A cysteine sits in the middle of the binding site on this STAS domain-containing protein from Streptomyces, with leucines and arginines spread around it. The starting design, a 75-residue minibinder, laid two helices beside that cysteine and draped its tail over the neighboring surface. All structures and binding effects described here were computed, and none were measured.

Target sequence: MEDQWPAQLENCRVACPAGELDLATTLDFATLLRGTAPAAGADWLIVDLSRVTFMDCSPLRDLCTAWNRSRATGRWTRVVYDQAQIGRLLRLTSLQEQFPRYASIDDAWHEHDIGTAA

Starting binder: NDEREEFYEFILRQLDKLQERLEQARRSGPNSEHAIRYIESQIPFFEDLIKAFRKARDDGNDDKMDINWDRLPDN

Computed backbone of the complex, before any changes:
């Protein structure tokens, strides 16, 4: 059905930052989101925020830029988080529709596979 | 409401810190150019957040910010 979807998880980039994502660290985060694509030309991206301990607004710009890159080629950027603080940040900035919550990397990737059940 | 006002003040503090970091980076010599460009790219993003937050509050539509996330500047 979706011939642009990856057949295997290794065709999807996975970024796993840890610690604080704030003004001091978001350049490294931006670099991580841009430069970890072993699958040439593919912009299916999972950003696993589950090890992030604090997040201010600065990484939101980088997430939105990645989302825009994915969307420009018919792909997606999905985020994994469980922290209430991250959910609150996305709600207060009206980004919940762009970044719905996925509980795990597997859940983020399987949305394509599970979506065939109707 | 109190949650939105606290968040707005949080954004303002981040912009203040960002401007301070920019001034510090400009004083740190020639190896700071990459950091300077990144910090400079973040300032308009925070200014747009502030503007959108004010507009949502003034229009009485606190649940929806009017930011064009699709056209963020590249740096």
């Amino acid at each position: 059905m979706e011939d642009q979807w990856p057949a295997q998880l290794e065709n999807c980039r996975v970024a796993c930052p840890a610690g604080e994502l704030d003004l001091a660290t978001t350049l490294d985060f931006a670099t991580l989101l841009r430069g970890t694509a072993p699958a040439a030309g593919a912009d299916w991206l999972i950003v696993d925020l589950s090890r992030v301990t604090f997040m201010d607004c600065s990484p939101l710009r980088d997430l939105c830029t990645a989302w825009n890159r994915s969307r420009a080629t018919g792909r997606w950027t999905r985020v994994v988080y469980d922290q209430a603080q991250i959910g609150r940040l996305l709600r207060l900035t009206s980004l919940q529709e762009q970044f719905p919550r996925y509980a795990s990397i597997d859940d983020a990737w399987h949305e394509h596979d599970i979506g065939t059940a109707a | 409401n109190d949650e939105r006002e606290e968040f707005y003040e949080f954004i303002l503090r981040q912009l203040d810190k960002l401007q301070e970091r920019l001034e510090q980076a400009r004083r740190s010599g020639p190896n700071s150019e990459h950091a300077i460009r990144y910090i400079e790219s973040q300032i308009p993003f925070f200014e747009d957040l502030i503007k959108a937050f004010r507009k949502a509050r003034d229009d009485g539509n606190d649940d929806k910010m009017d930011i064009n996330w699709d056209r963020l500047p590249d740096n």

Each design added substitutions to the running best and was compared with it.

## Design 1: Positions 3 and 46

With E3K+F46Y, predicted binding fell far below the running best. The binder's Glu3, in helix 1, had formed salt bridges with target Arg88 and Arg91, while Phe46, in helix 2, rested against target Cys57 and Ser58. The variant had no reliable pose, and either substitution could have been responsible.

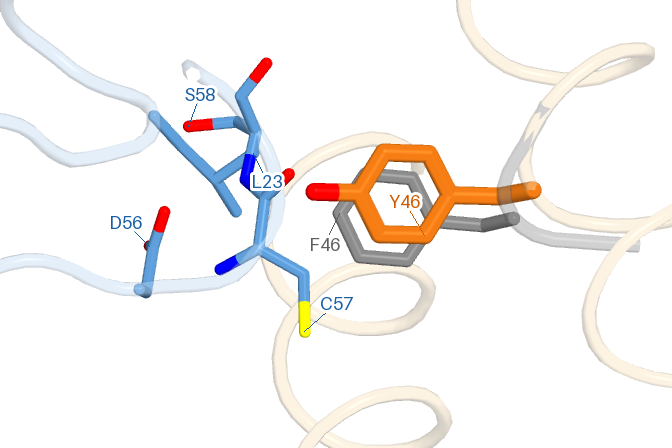
F46Y overlaid on the earlier pose near Leu23, Asp56, Cys57 and Ser58, with the old side chain gray, the new one orange and target residues blue. Only one of the repeated predictions is pictured each time, with dashes for its possible hydrogen bonds; a bond that most other predictions lack is treated as absent in the text.

## Design 2: Lysine at 3

E3K alone also underperformed the running best by a wide predicted margin. Lysine made a backbone hydrogen bond to target Arg88 but lost the salt bridges and the packing against Leu92. Placing a positive charge beside arginines probably turned attraction into repulsion.

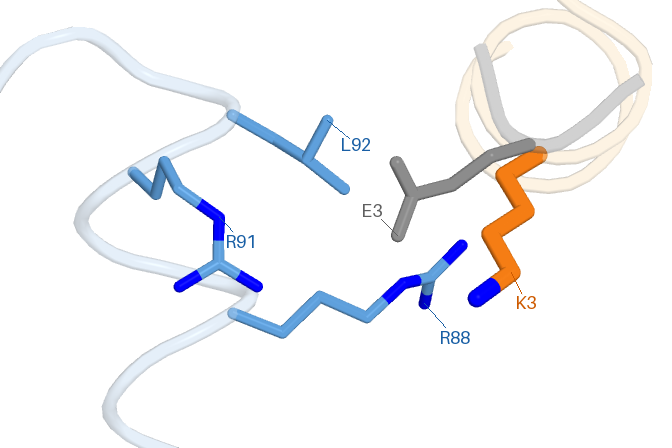
E3K beside target Arg88, Arg91 and Leu92.

## Design 3: Aromatics at 3 and 72

The E3W+L72Y variant was expected to bind less tightly. Tryptophan kept the contact with target Leu92 but could not form salt bridges. In the tail, Tyr72 stayed against target Arg61, let go of Cys64 and gained a backbone hydrogen bond to Thr65. Either end of the binder could have contributed to the decline.

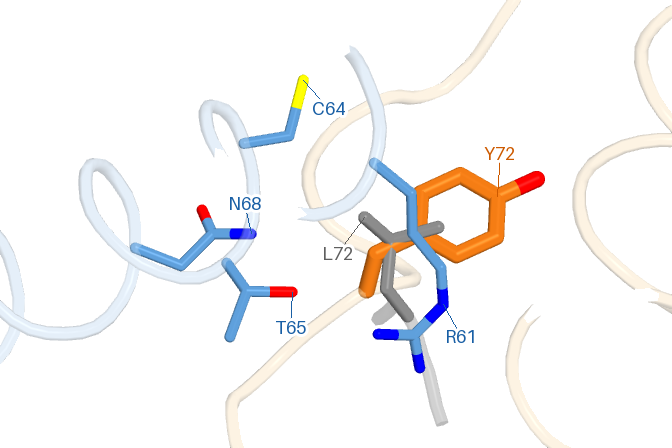
L72Y among target Arg61, Cys64, Thr65 and Asn68.

## Design 4: Valine at 3

Introducing E3V greatly loosened modelled binding, and no dependable pose emerged. Valine is short and uncharged, so it brings no repulsion toward the target's arginines. Simply losing the glutamate appeared to be costly.

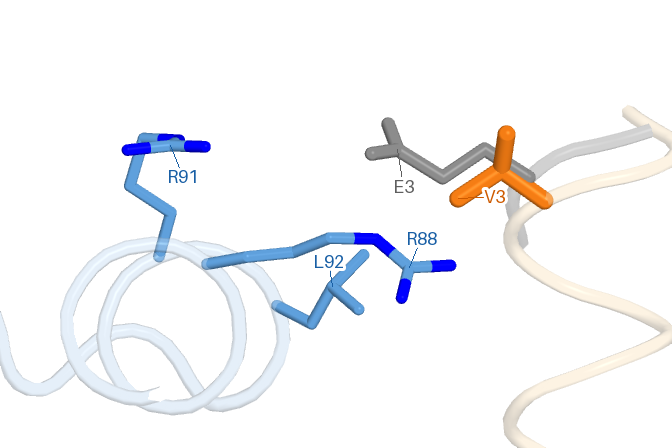
E3V near target Arg88, Arg91 and Leu92.

## Design 5: Positions 3 and 70

E3Y+D70A severely impaired predicted binding. The binder's Tyr3 lay against target Arg88 and Leu92 without replacing the charge pairing. In the tail, Ala70 only grazed target Asn68, whereas aspartate had formed a salt bridge with target Arg71. Both substitutions removed an acid, so their costs could not be separated.

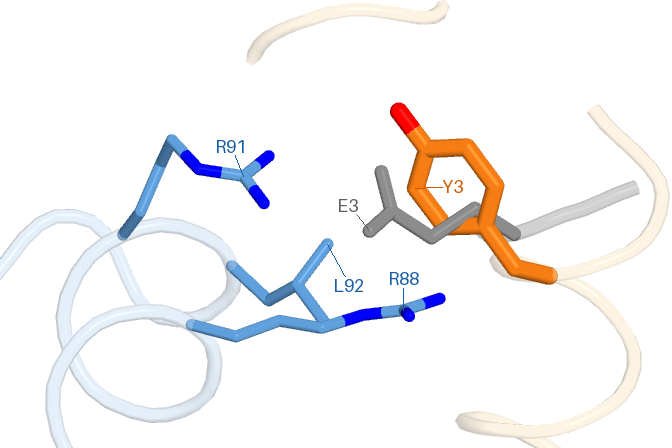
E3Y beside target Arg88, Arg91 and Leu92.

## Design 6: Isoleucine at 65

The prediction favored M65I, which became the running best. Like methionine, isoleucine at this tail position packed against target Thr93 and made a backbone hydrogen bond to Ser94. The unchanged contacts did not explain the gain, though a branched, less flexible side chain may pay less to settle into place.

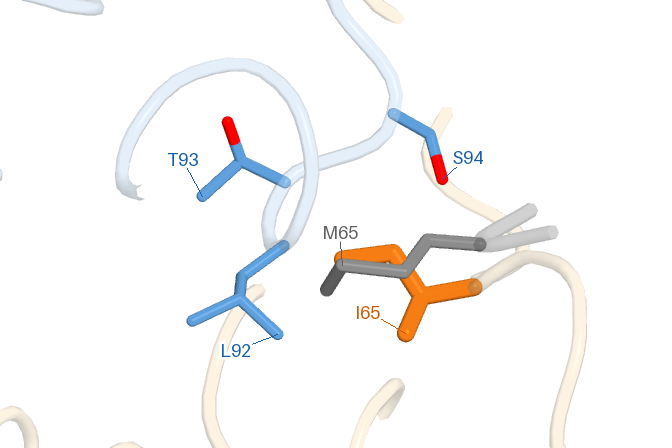
M65I beside target Leu92, Thr93 and Ser94.

## Design 7: Positions 11 and 14

I11V+Q14E underperformed in the prediction. In helix 1, position 11 only brushed target Cys57 with either side chain. Gln14, however, had packed against target Asp56 and Cys57 and hydrogen-bonded to the cysteine's backbone. Glutamate lost those contacts and put negative charge near Asp56, making it the likelier culprit.

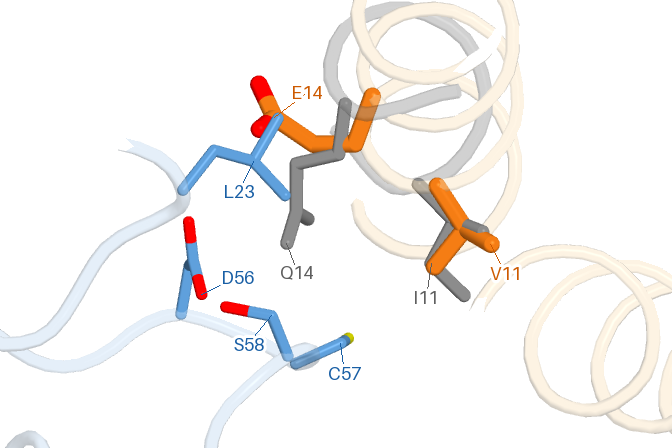
Q14E and I11V near target Leu23, Asp56, Cys57 and Ser58.

## Design 8: Positions 7 and 74

The F7Y+D74E variant was expected to bind more weakly. In helix 1, Phe7 had nestled among target Cys57, Leu89, Leu92 and Thr93. Tyrosine hydrogen-bonded to Gln85 and touched Arg88, leaving Cys57 and Thr93, perhaps to accommodate its hydroxyl. Meanwhile, tail residue 74 exchanged its salt bridge with target Arg69 for a backbone hydrogen bond to Arg61.

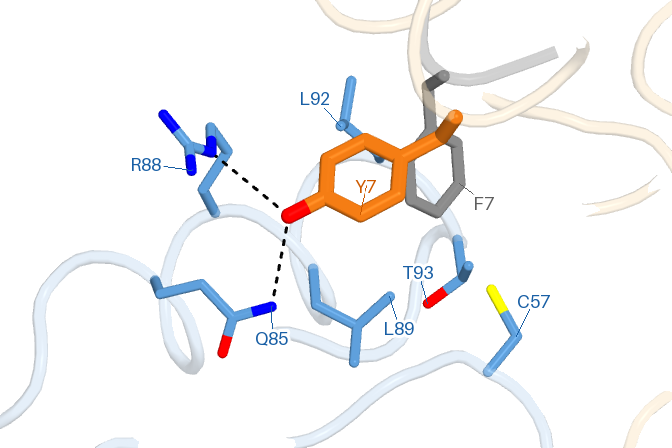
F7Y among target Cys57, Gln85, Arg88, Leu89, Leu92 and Thr93.

## Design 9: Positions 38 and 45

Y38F+F45M left modelled binding about the same and was not kept. Without its hydroxyl, helix 2 residue 38 lost hydrogen bonds to target Thr26 and Asp62, but it still packed against Thr26 and Leu27 and now reached Leu23. Residue 45 moved from target Leu60 and Arg61 to Cys57 and Ser58. New contacts may have offset the losses.

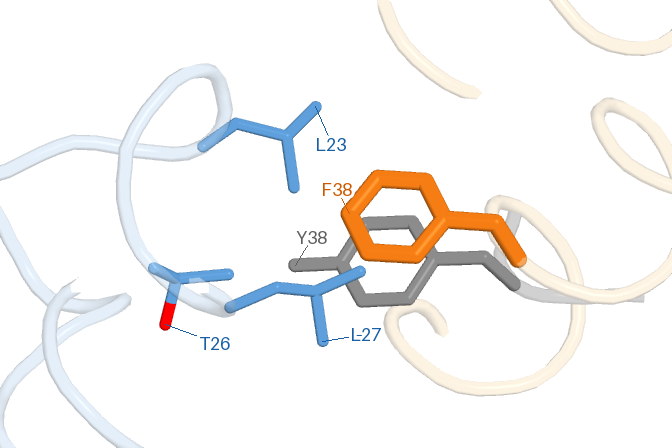
Y38F near target Leu23, Thr26 and Leu27, with the old binder overlaid on the new pose.

## Design 10: Positions 34 and 49

H34E+L49V sharply reduced predicted affinity. In helix 2, Glu34 touched target Leu27 just as histidine had, but the shorter Val49 no longer reached Cys57. The binder's Gln14 also lost hold of that cysteine. Poorer packing at the center was a plausible cause, although the new charge was not tested alone.

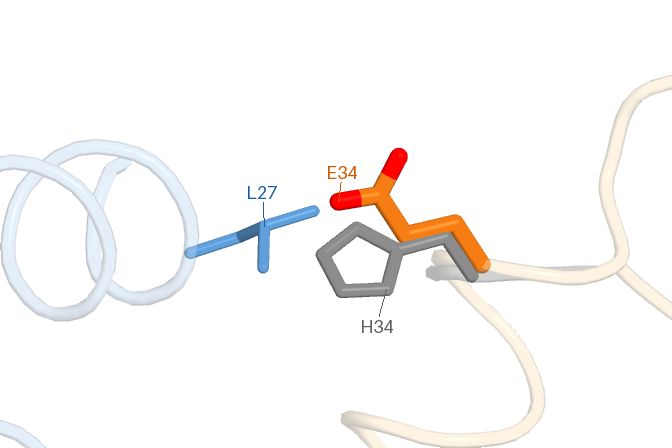
H34E beside target Leu27.

## Design 11: Positions 3 and 14

The prediction strongly disfavored E3Q+Q14R, which produced no trustworthy pose. Glutamine at binder position 3 kept roughly glutamate's shape without its charge, while a long arginine replaced the glutamine that had fitted against target Asp56 and Cys57. The result was consistent with needing an acid at 3, but did not isolate it.

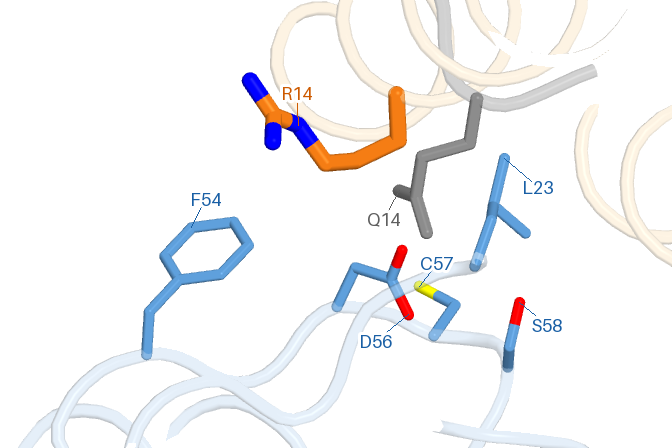
Q14R near target Leu23, Phe54, Asp56, Cys57 and Ser58.

## Design 12: Positions 34 and 75

H34R+N75V outperformed the running best in the prediction and replaced it. The binder's new Arg34 lightly touched target Leu27 and Thr31. At the tail's tip, Val75 made a backbone hydrogen bond to the target's own Arg34, previously a partner of Asn75. Binder Leu49 also gained packing against target Thr93. These modest shifts singled out neither substitution.

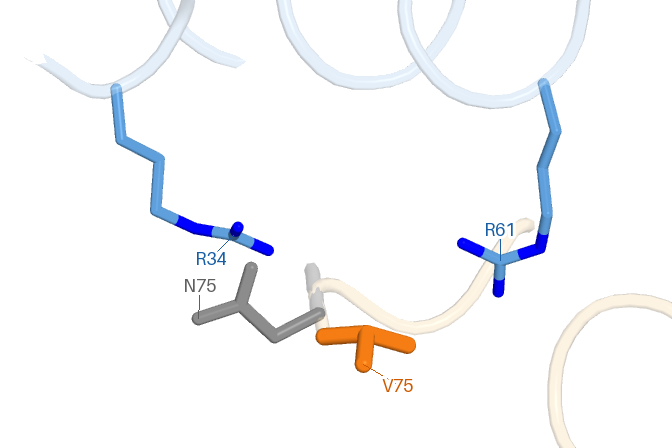
N75V near target Arg34 and Arg61.

## Design 13: Positions 69 and 73

The W69Y+P73K variant was expected to bind more tightly and was carried forward. Tyr69 kept tryptophan's packing against target Cys64 and Leu95 and its hydrogen bonds to Asn68 and Thr93, though it no longer packed against Thr93. Lys73 retained proline's backbone hydrogen bond to target Arg61. Binder Asp70 and Leu72 gained backbone hydrogen bonds to Asn68, suggesting that the pair let the tail sit more snugly.

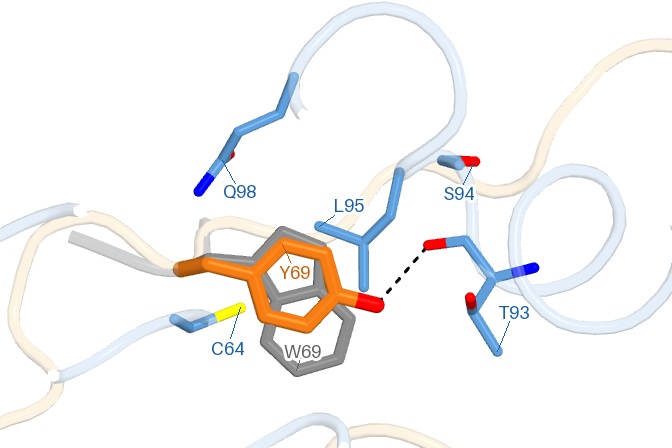
W69Y among target Cys64, Thr93, Ser94, Leu95 and Gln98.

## Design 14: Positions 41 and 69

Adding S41Y+Y69S greatly weakened modelled binding. In helix 2, Tyr41 gained packing against target Arg61 and hydrogen bonds to Asp62 and Thr65. Ser69, however, made no lasting target contact, and binder Lys64 lost its salt bridge to target Glu97. Removing the tail's aromatic anchor probably outweighed anything gained on the helix.

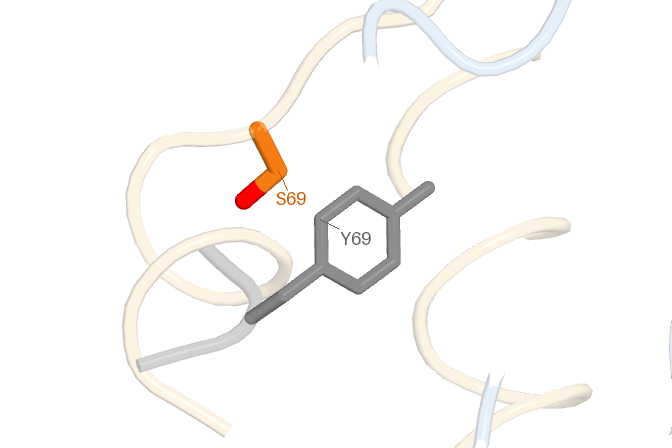
Y69S with the old binder overlaid on the new pose and no target residue close enough to draw.

## Design 15: Positions 42 and 71

Q42E+R71I impaired predicted binding. In helix 2, Glu42 still packed against target Ser58 and Arg61, but lost glutamine's hydrogen bond to the Ser58 backbone and brought negative charge close to Asp62. That repulsion may have outweighed the tail's new packing, where Ile71 met target Arg61, Cys64 and Thr65.

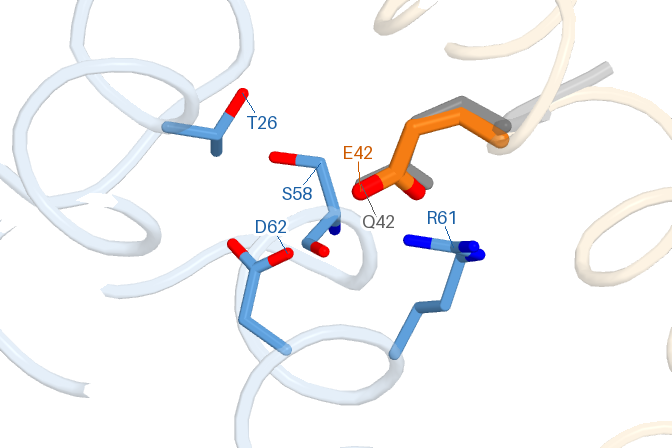
Q42E among target Thr26, Ser58, Arg61 and Asp62.

## Design 16: Positions 11 and 45

The prediction strongly disfavored I11N+F45D and gave no convincing pose. Both substitutions made hydrophobic helix positions polar. Binder Phe45 had covered target Leu60 and Arg61, a surface that a short, charged aspartate would fill poorly. Ile11 had scarcely touched the target, but replacing it might have disturbed the binder's own fold.

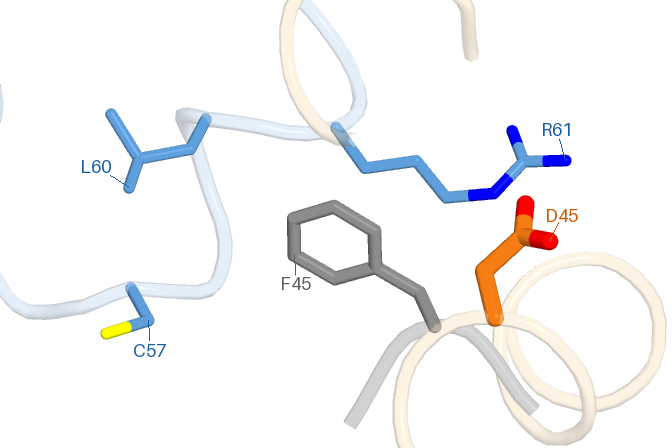
F45D overlaid on the earlier pose near target Cys57, Leu60 and Arg61.

## Design 17: Glutamate at 74

D74E alone roughly matched the running best in the prediction and was not adopted. The longer acid kept salt bridges with target Arg34 and Arg69, losing only a hydrogen bond to Thr65. This hinted that F7Y caused the decline in design 8, although the tail had changed since then.

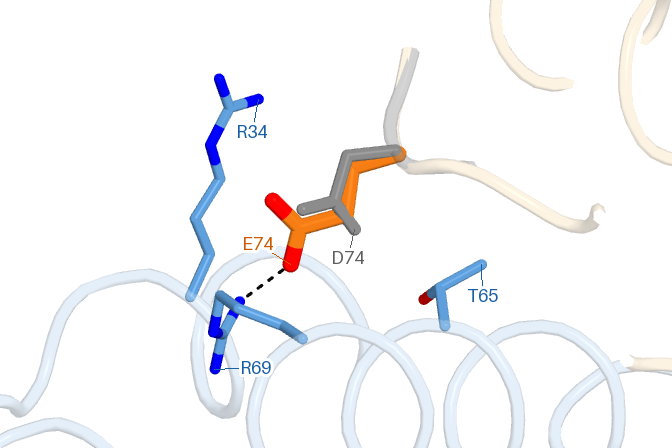
D74E beside target Arg34, Thr65 and Arg69.

## Design 18: Positions 14 and 65

The Q14V+I65H variant was expected to bind much less tightly. Val14 touched target Leu23 and Cys57 but could not supply glutamine's side-chain hydrogen bond. His65 traded packing against target Thr93 for hydrogen bonds there and at Ser94, and binder Gln42 lost its grip on Ser58. Either substitution could have unsettled the interface.

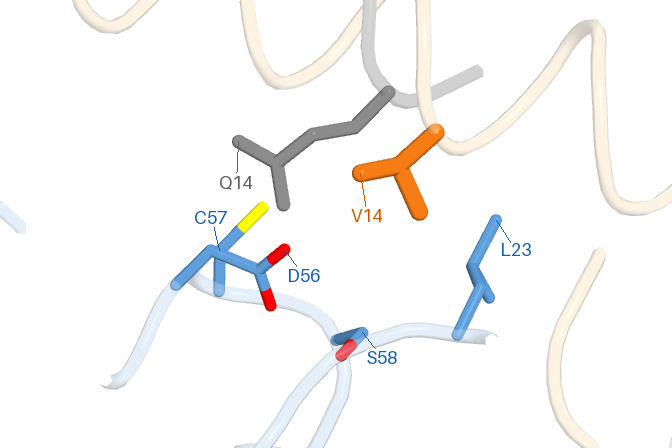
Q14V near target Leu23, Asp56, Cys57 and Ser58.

## What the predictions favor

The best overall was design 13, carrying H34R+M65I+W69Y+P73K+N75V. It had a confidently modelled interface and was predicted to bind far better than the start.

Final binder: NDEREEFYEFILRQLDKLQERLEQARRSGPNSERAIRYIESQIPFFEDLIKAFRKARDDGNDDKIDINYDRLKDV

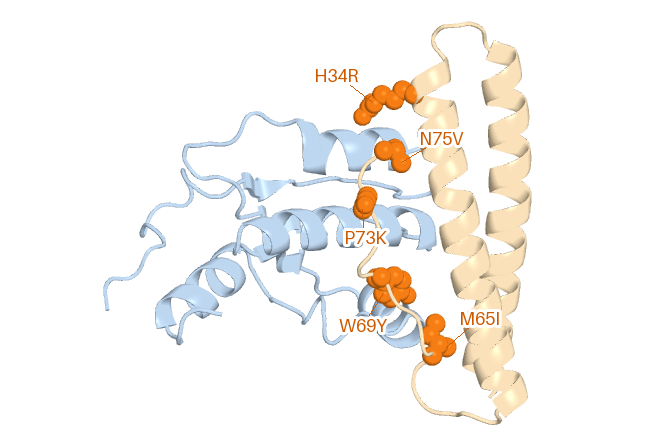
The final complex, with the target pale blue, the binder pale orange and side chains that differ from the start as orange spheres.

The predictions favor a hydrophobic center: binder Phe7, Phe45, Phe46 and Leu49 covering the surface around target Cys57, Leu60 and Leu92. Neutral glutamines at binder positions 14 and 42 hydrogen-bond to the target backbone beside it, while Tyr38 covers Thr26 and Leu27. In the tail, the models favor isoleucine at 65 against target Thr93 and an aromatic ring at 69 against Cys64 and Leu95.

Acids suit the edges, with Glu3 facing target Arg88 and Arg91, and either aspartate or glutamate at 74 facing target Arg34 and Arg69. The clearest thing to avoid is losing Glu3. Evidence from paired substitutions also argues against acids beside target Asp56 or Asp62, and against shrinking the binder's anchors at 49 and 69 or putting a charge at 45.